# Antibody substitutions against a GTP cyclohydrolase

A lone tryptophan sits on a helix of this target, a GTP cyclohydrolase from Lactobacillaceae, within a site that also takes in a short strand and loops bearing acidic residues. The binder is an antibody Fv. All structures and outcomes here are computed rather than measured, so treat them as plausible estimates.

Target sequence: MFDQDEERFATLGLAAKLPSAVIDGIWDIIDQNLKGVVRLPRVLQFALIARNGQVTVAFDAQHDAIMEFDLPVNYQREFPETVAVLDDGQYQTMMLMDELSV

Starting Fv: VH: EVQLVQSGAEVKKPGASVKVSCKASGYTYTYSLMHWVRQAPGQGLEWIGGIRPYNRYTKYRQKFQGRVTMTADTSTSTVYMELSSLRSEDTAVYYCARLVLLELSPNGLSPSNVWGQGTLVTVSS VL: DVQVTQSPSSLSASVGDRVTITCRSSQSLYDPDYPARLSWYLHKPGKAPQLLIYEVSNRASGVPDRFSGSGSGTDFTLTISSLQPEDFATYYCMQKLKGTYTFGQGTKVEIK

Numbering is sequential along each chain. Each mutant is made from, and compared with, the best design so far.

## Heavy-chain G108L

With G108L in CDR-H3, would the complex be more or less stable?

Result: Far more stable, by prediction, and G108L is carried forward. Glycine makes no lasting contact, whereas leucine rests against target Thr11. Heavy-chain Val100 and Leu104 also reach target Phe9, and heavy-chain Asn107 pairs backbones with target Leu12, although light-chain Tyr101 loses its hydrogen bond to target Glu7. Replacing a flexible glycine probably helps settle the loop.

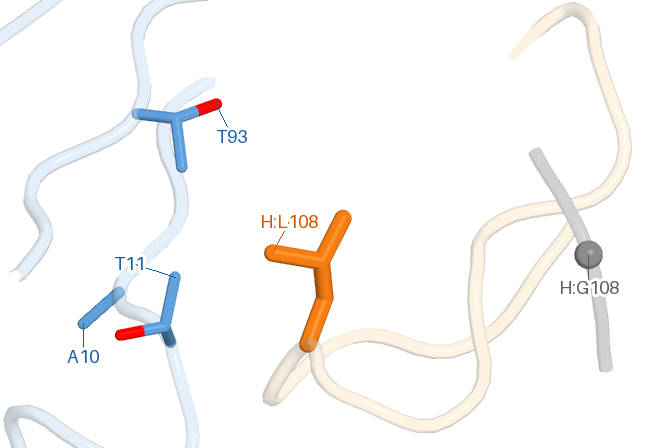
Heavy-chain G108L near target Ala10, Thr11 and Thr93, with the old residue gray, the new one orange and the target blue. Dashes in these pictures mark polar contacts in a single prediction; the text counts only contacts that most of the models share.

## Heavy-chain L33D

Does L33D in CDR-H1 leave binding unchanged?

Result: No, predicted binding falls sharply. Leucine lies against target Glu7 and hydrogen-bonds to it through the backbone. Aspartate loses that bond and puts one negative charge beside another, a likely source of repulsion. Heavy-chain Tyr31 also lets go of target Arg8, Ala10 and Asp24.

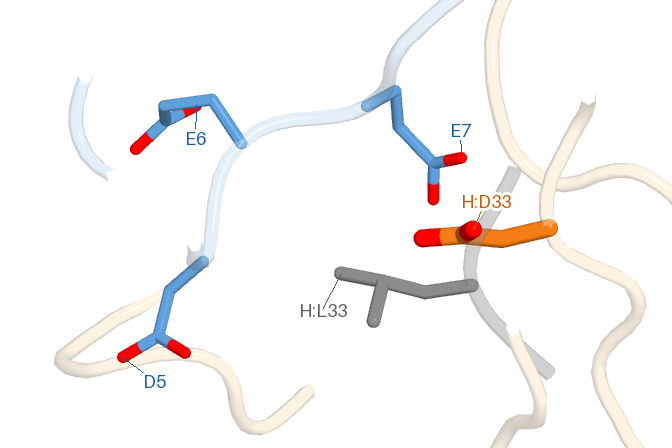
Heavy-chain L33D beside target Asp5, Glu6 and Glu7.

## Heavy-chain Y29K and R52Y

What is your verdict on Y29K in CDR-H1 with R52Y in CDR-H2: tighter, looser or the same binding?

Result: Much looser, as modelled. Heavy-chain Tyr29 has no persistent contact, while heavy-chain Arg52 hydrogen-bonds to the backbone of target Gln4 and Glu6. Tyrosine may be unable to replace those bonds, but the mutant cannot be placed reliably, so the cause stays uncertain.

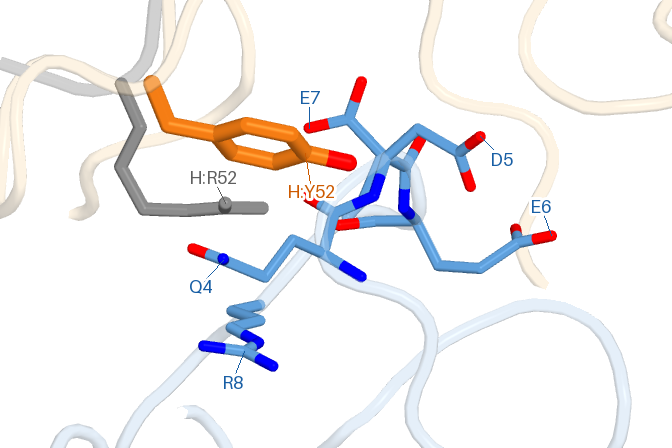
Heavy-chain R52Y overlaid on the earlier pose, with target Gln4 through Arg8.

## Heavy-chain L102R and light-chain K98D

How would you characterise the impact of these CDR-H3 and CDR-L3 substitutions on the bound state?

Result: The bound state is predicted to be stabilised, and both are kept. Heavy-chain Leu102 touches target Gln90 and Tyr91. Arginine stays against that tyrosine, adds a backbone hydrogen bond to it and forms a salt bridge with target Asp88. Light-chain position 98 only grazes target Asp5 either way. The arginine looks the likelier contributor, but neither substitution is tested alone.

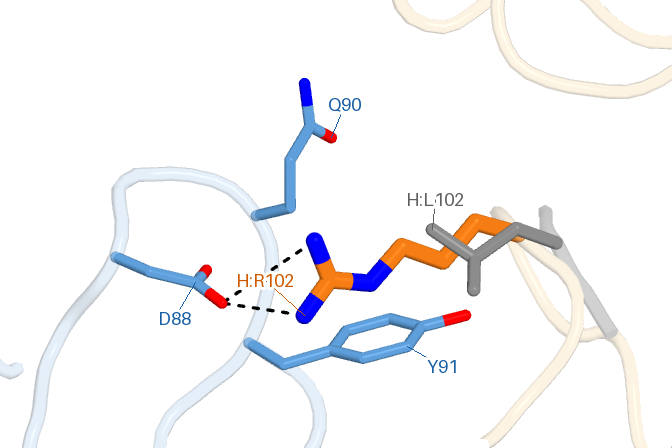
Heavy-chain L102R with target Asp88, Gln90 and Tyr91.

## Heavy-chain Y29D and R56G

How would you describe the impact on binding of Y29D in CDR-H1 with R56G in CDR-H2?

Result: Most likely positive, by prediction, and both join the best design so far. Heavy-chain Tyr29 by now touches target Ser20, a contact that aspartate gives up, and heavy-chain position 56 has no regular partner before or after. The contacts do not explain the gain.

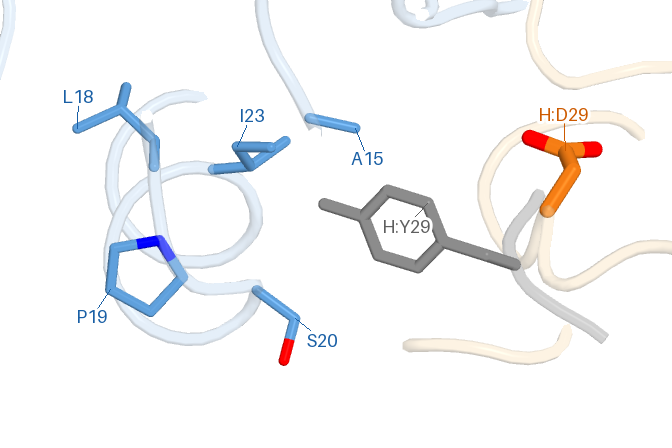
Heavy-chain Y29D near target Pro19, Ser20 and Ile23.

## Heavy-chain H35Y and Y57H

Would you expect H35Y in CDR-H1 with Y57H in CDR-H2 to help the binder engage the target?

Result: No, they are expected to hinder it greatly. Heavy-chain Tyr35 keeps histidine's hydrogen bond to target Glu7, and heavy-chain His57 trades packing against target Asp5 for a hydrogen bond. However, the pose shifts, and heavy-chain Ser32 and Leu33 lose their backbone bonds to target Arg8 and Glu7. That disruption may outweigh the new contacts.

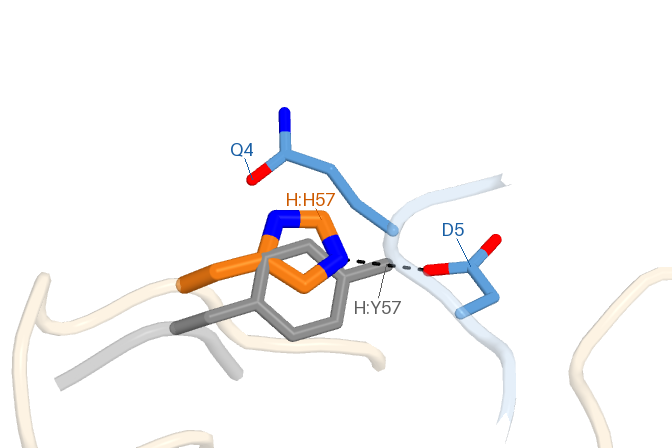
Heavy-chain Y57H with target Gln4 and Asp5.

## Heavy-chain S32I and light-chain R37Y

With these substitutions in CDR-H1 and CDR-L1, would the complex be more or less stable?

Result: Less stable, as computed. Isoleucine preserves serine's backbone pairing with target Arg8 and its contact with Phe9. Tyrosine still touches target Gln90 but loses arginine's salt bridge to Glu6 and hydrogen bond to the Gly89 backbone. Light-chain Lys96 also loses its bridge to target Glu6, so poorer charge pairing is a plausible cause.

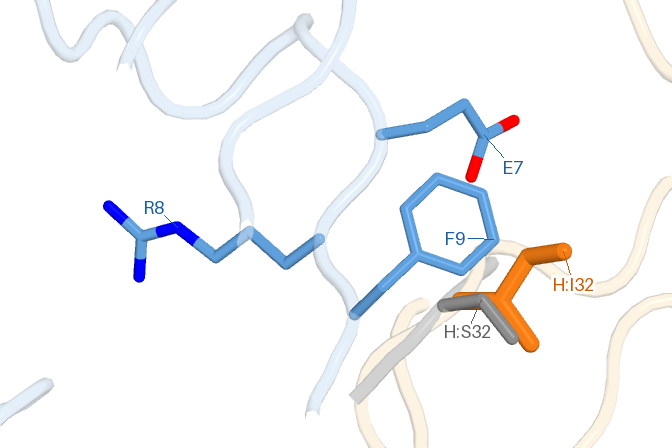
Heavy-chain S32I beside target Glu7, Arg8 and Phe9.

## Heavy-chain S32H and light-chain R37Q

Does this pair at the same positions leave binding unchanged?

Result: No, predicted binding drops steeply. Histidine hydrogen-bonds to target Glu7 and the Arg8 backbone, but serine's backbone-to-backbone pairing is gone. Neutral glutamine lacks arginine's links to target Glu6 and Gly89. Either loss could contribute.

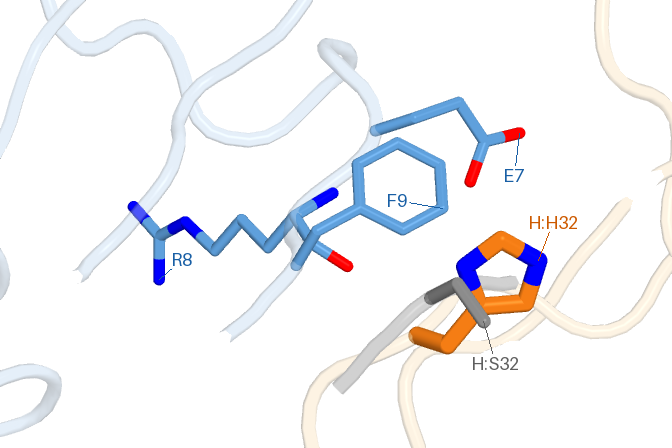
Heavy-chain S32H beside target Glu7, Arg8 and Phe9.

## Heavy-chain L101F and L104I

What is your verdict on L101F with L104I in CDR-H3: tighter, looser or the same binding?

Result: About the same, by prediction, and neither is kept. Phenylalanine retains leucine's backbone bond to target Tyr91 without packing against it, while isoleucine still meets target Phe9 and Tyr91. Hydrophobic exchanges of this kind seem tolerated here.

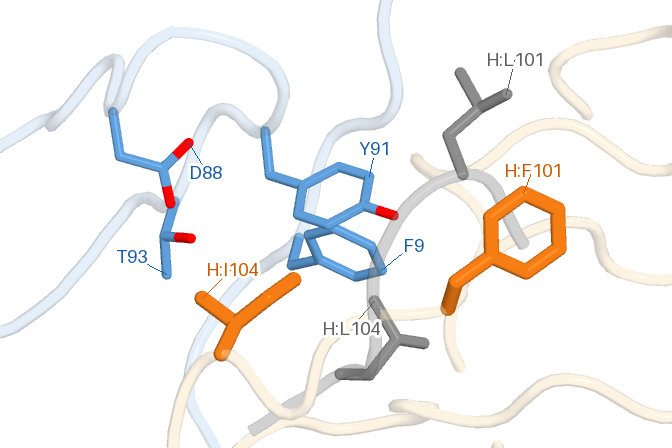
Heavy-chain L101F and L104I with target Phe9, Asp88, Tyr91 and Thr93.

## Heavy-chain S112G

How would you characterise the impact of S112G in CDR-H3 on the bound state?

Result: Its modelled stability is essentially unaltered, and serine stays. Neither residue holds on to the target, and the lost contact between heavy-chain Leu109 and target Ala10 appears to cost little.

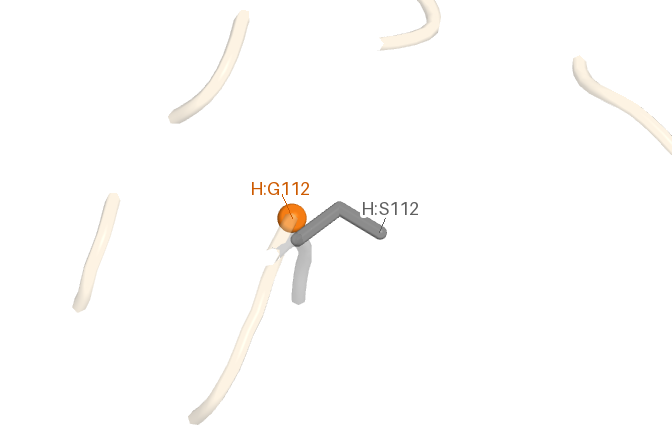
Heavy-chain S112G, with no target residue near enough to draw.

## Heavy-chain Y31S

How would you describe the impact of Y31S in CDR-H1 on binding?

Result: Strongly negative, the prediction suggests. Tyrosine spans target Arg8 and Ala10 on the strand and Ile23 and Trp27 on the helix. Serine keeps only the hydrogen bond to target Asp24, and the neighbouring backbone pairing with the strand breaks. Because the bond to the aspartate survives, the ring's bulk is probably what matters.

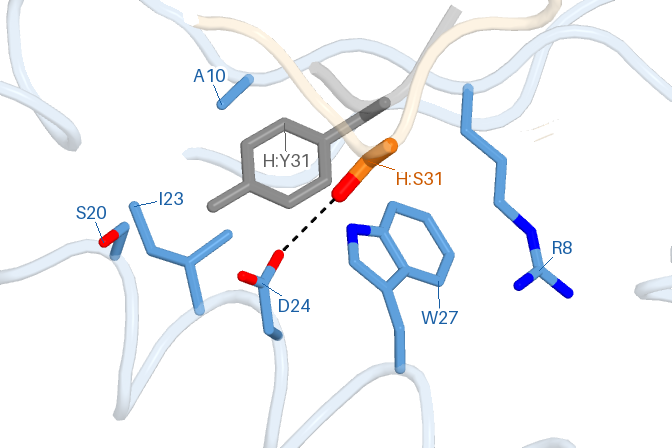
Heavy-chain Y31S among target Arg8, Ala10, Ile23, Asp24 and Trp27.

## Heavy-chain L108D and light-chain Y101K

Would you expect these CDR-H3 and CDR-L3 substitutions to help the binder engage the target?

Result: No, they are predicted to hinder it. Aspartate loses leucine's contacts with target Phe9 and Thr11, and heavy-chain Leu109 no longer pairs backbones with target Ala10. Light-chain position 101 gives up only a glancing contact with target Glu7. A charged group probably suits leucine's niche poorly, though the two effects are not separated.

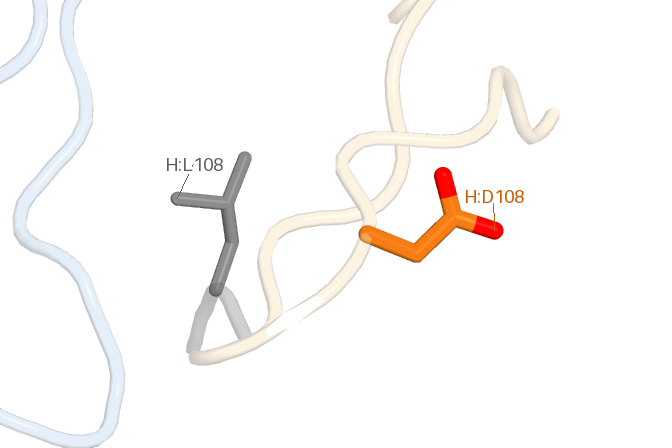
Heavy-chain L108D, with no target residue near enough to draw.

## Heavy-chain N107G and light-chain R37Q

With these substitutions in CDR-H3 and CDR-L1, would the complex be more or less stable?

Result: Less stable, as modelled. Glycine loses asparagine's backbone pairing with target Leu12, perhaps through added flexibility. Glutamine again fails to replace arginine's bonds to target Glu6 and Gly89. The share due to each is unknown.

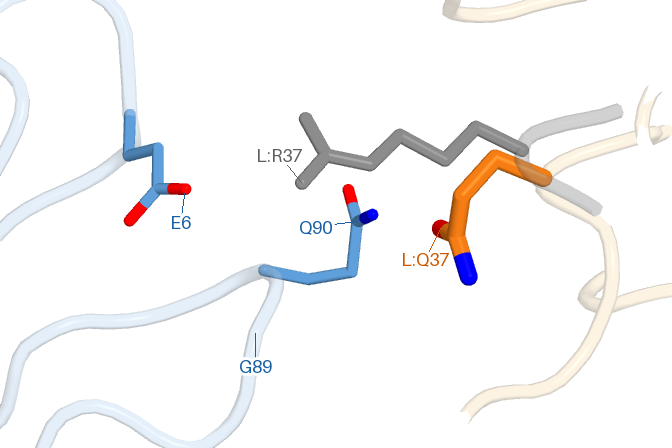
Light-chain R37Q with target Glu6, Gly89 and Gln90.

## Heavy-chain Y31N and R52Q

Do Y31N in CDR-H1 and R52Q in CDR-H2 leave binding unchanged?

Result: No, computed binding goes down a long way. Asparagine still reaches target Asp24 and Trp27 but loses tyrosine's contacts with Arg8, Ala10 and Ile23. Glutamine bonds to target Gln4 but lacks arginine's hold on the Glu6 backbone. Both replacements may be too small for their roles.

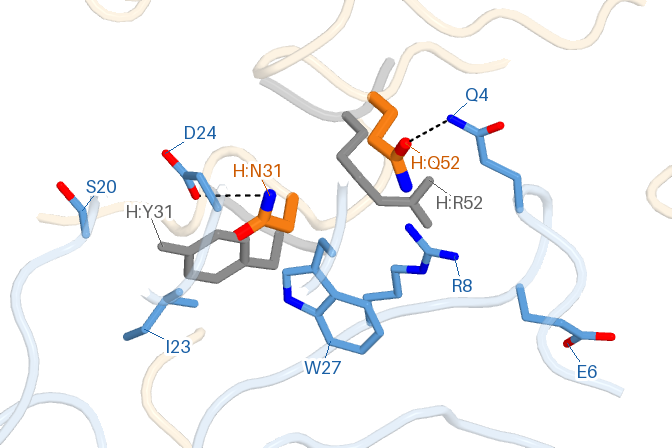
Heavy-chain Y31N and R52Q with target Gln4, Glu6, Arg8, Asp24 and Trp27.

## Heavy-chain R52L and light-chain Y34W

What is your verdict on these CDR-H2 and CDR-L1 substitutions: tighter, looser or the same binding?

Result: Far looser, by prediction. Tryptophan lies against target Asp88 and Gly89 as tyrosine does. Leucine touches target Gln4 but cannot supply arginine's hydrogen bonds, and heavy-chain Ser32 and Leu33 lose their backbone bonds to the target. This points toward R52L without isolating it.

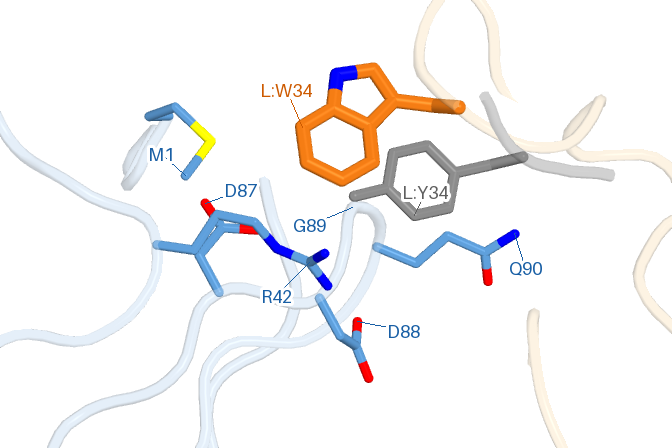
Light-chain Y34W near target Asp87, Asp88, Gly89 and Gln90.

## The best design overall

The best design carries heavy-chain Y29D, R56G, L102R and G108L with light-chain K98D, and is predicted to bind far better than the start.

Final Fv: VH: EVQLVQSGAEVKKPGASVKVSCKASGYTDTYSLMHWVRQAPGQGLEWIGGIRPYNGYTKYRQKFQGRVTMTADTSTSTVYMELSSLRSEDTAVYYCARLVLRELSPNLLSPSNVWGQGTLVTVSS VL: DVQVTQSPSSLSASVGDRVTITCRSSQSLYDPDYPARLSWYLHKPGKAPQLLIYEVSNRASGVPDRFSGSGSGTDFTLTISSLQPEDFATYYCMQKLDGTYTFGQGTKVEIK

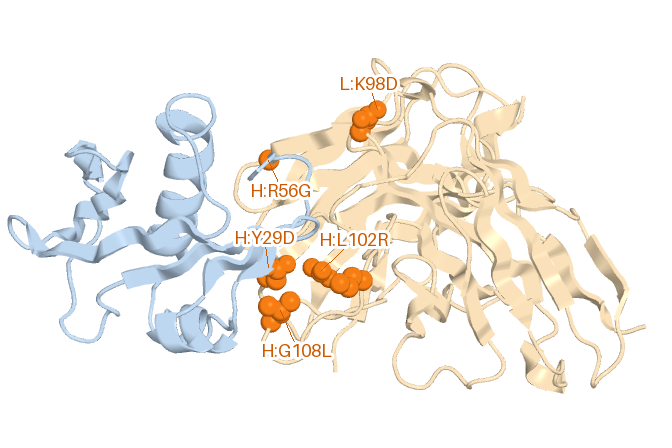
The whole complex, with the target pale blue, the binder pale orange and side chains that differ from the start as orange spheres.

## What this target wants from a binder

The predictions favor a large aromatic residue at heavy-chain position 31, reaching from the target's strand to Trp27, and a hydrophobic one such as leucine at heavy-chain position 108, against target Phe9 and Thr11. Single substitutions support both. Backbone bonds from heavy-chain Ser32, Leu33, Asn107 and Leu109 appear to fasten the loops along the target.

On the less direct evidence of paired substitutions, they also favor arginines facing the target's loops: heavy-chain Arg52 for the Gln4 and Glu6 backbone, heavy-chain Arg102 for Asp88, and light-chain Arg37 for Glu6 and Gly89. Heavy-chain positions 101 and 104 seem to accept other hydrophobic residues.

The predictions argue against shrinking heavy-chain Tyr31, placing aspartate at heavy-chain position 33 or 108, replacing those arginines with neutral residues, or pulling CDR-H1 out of register with the target's strand.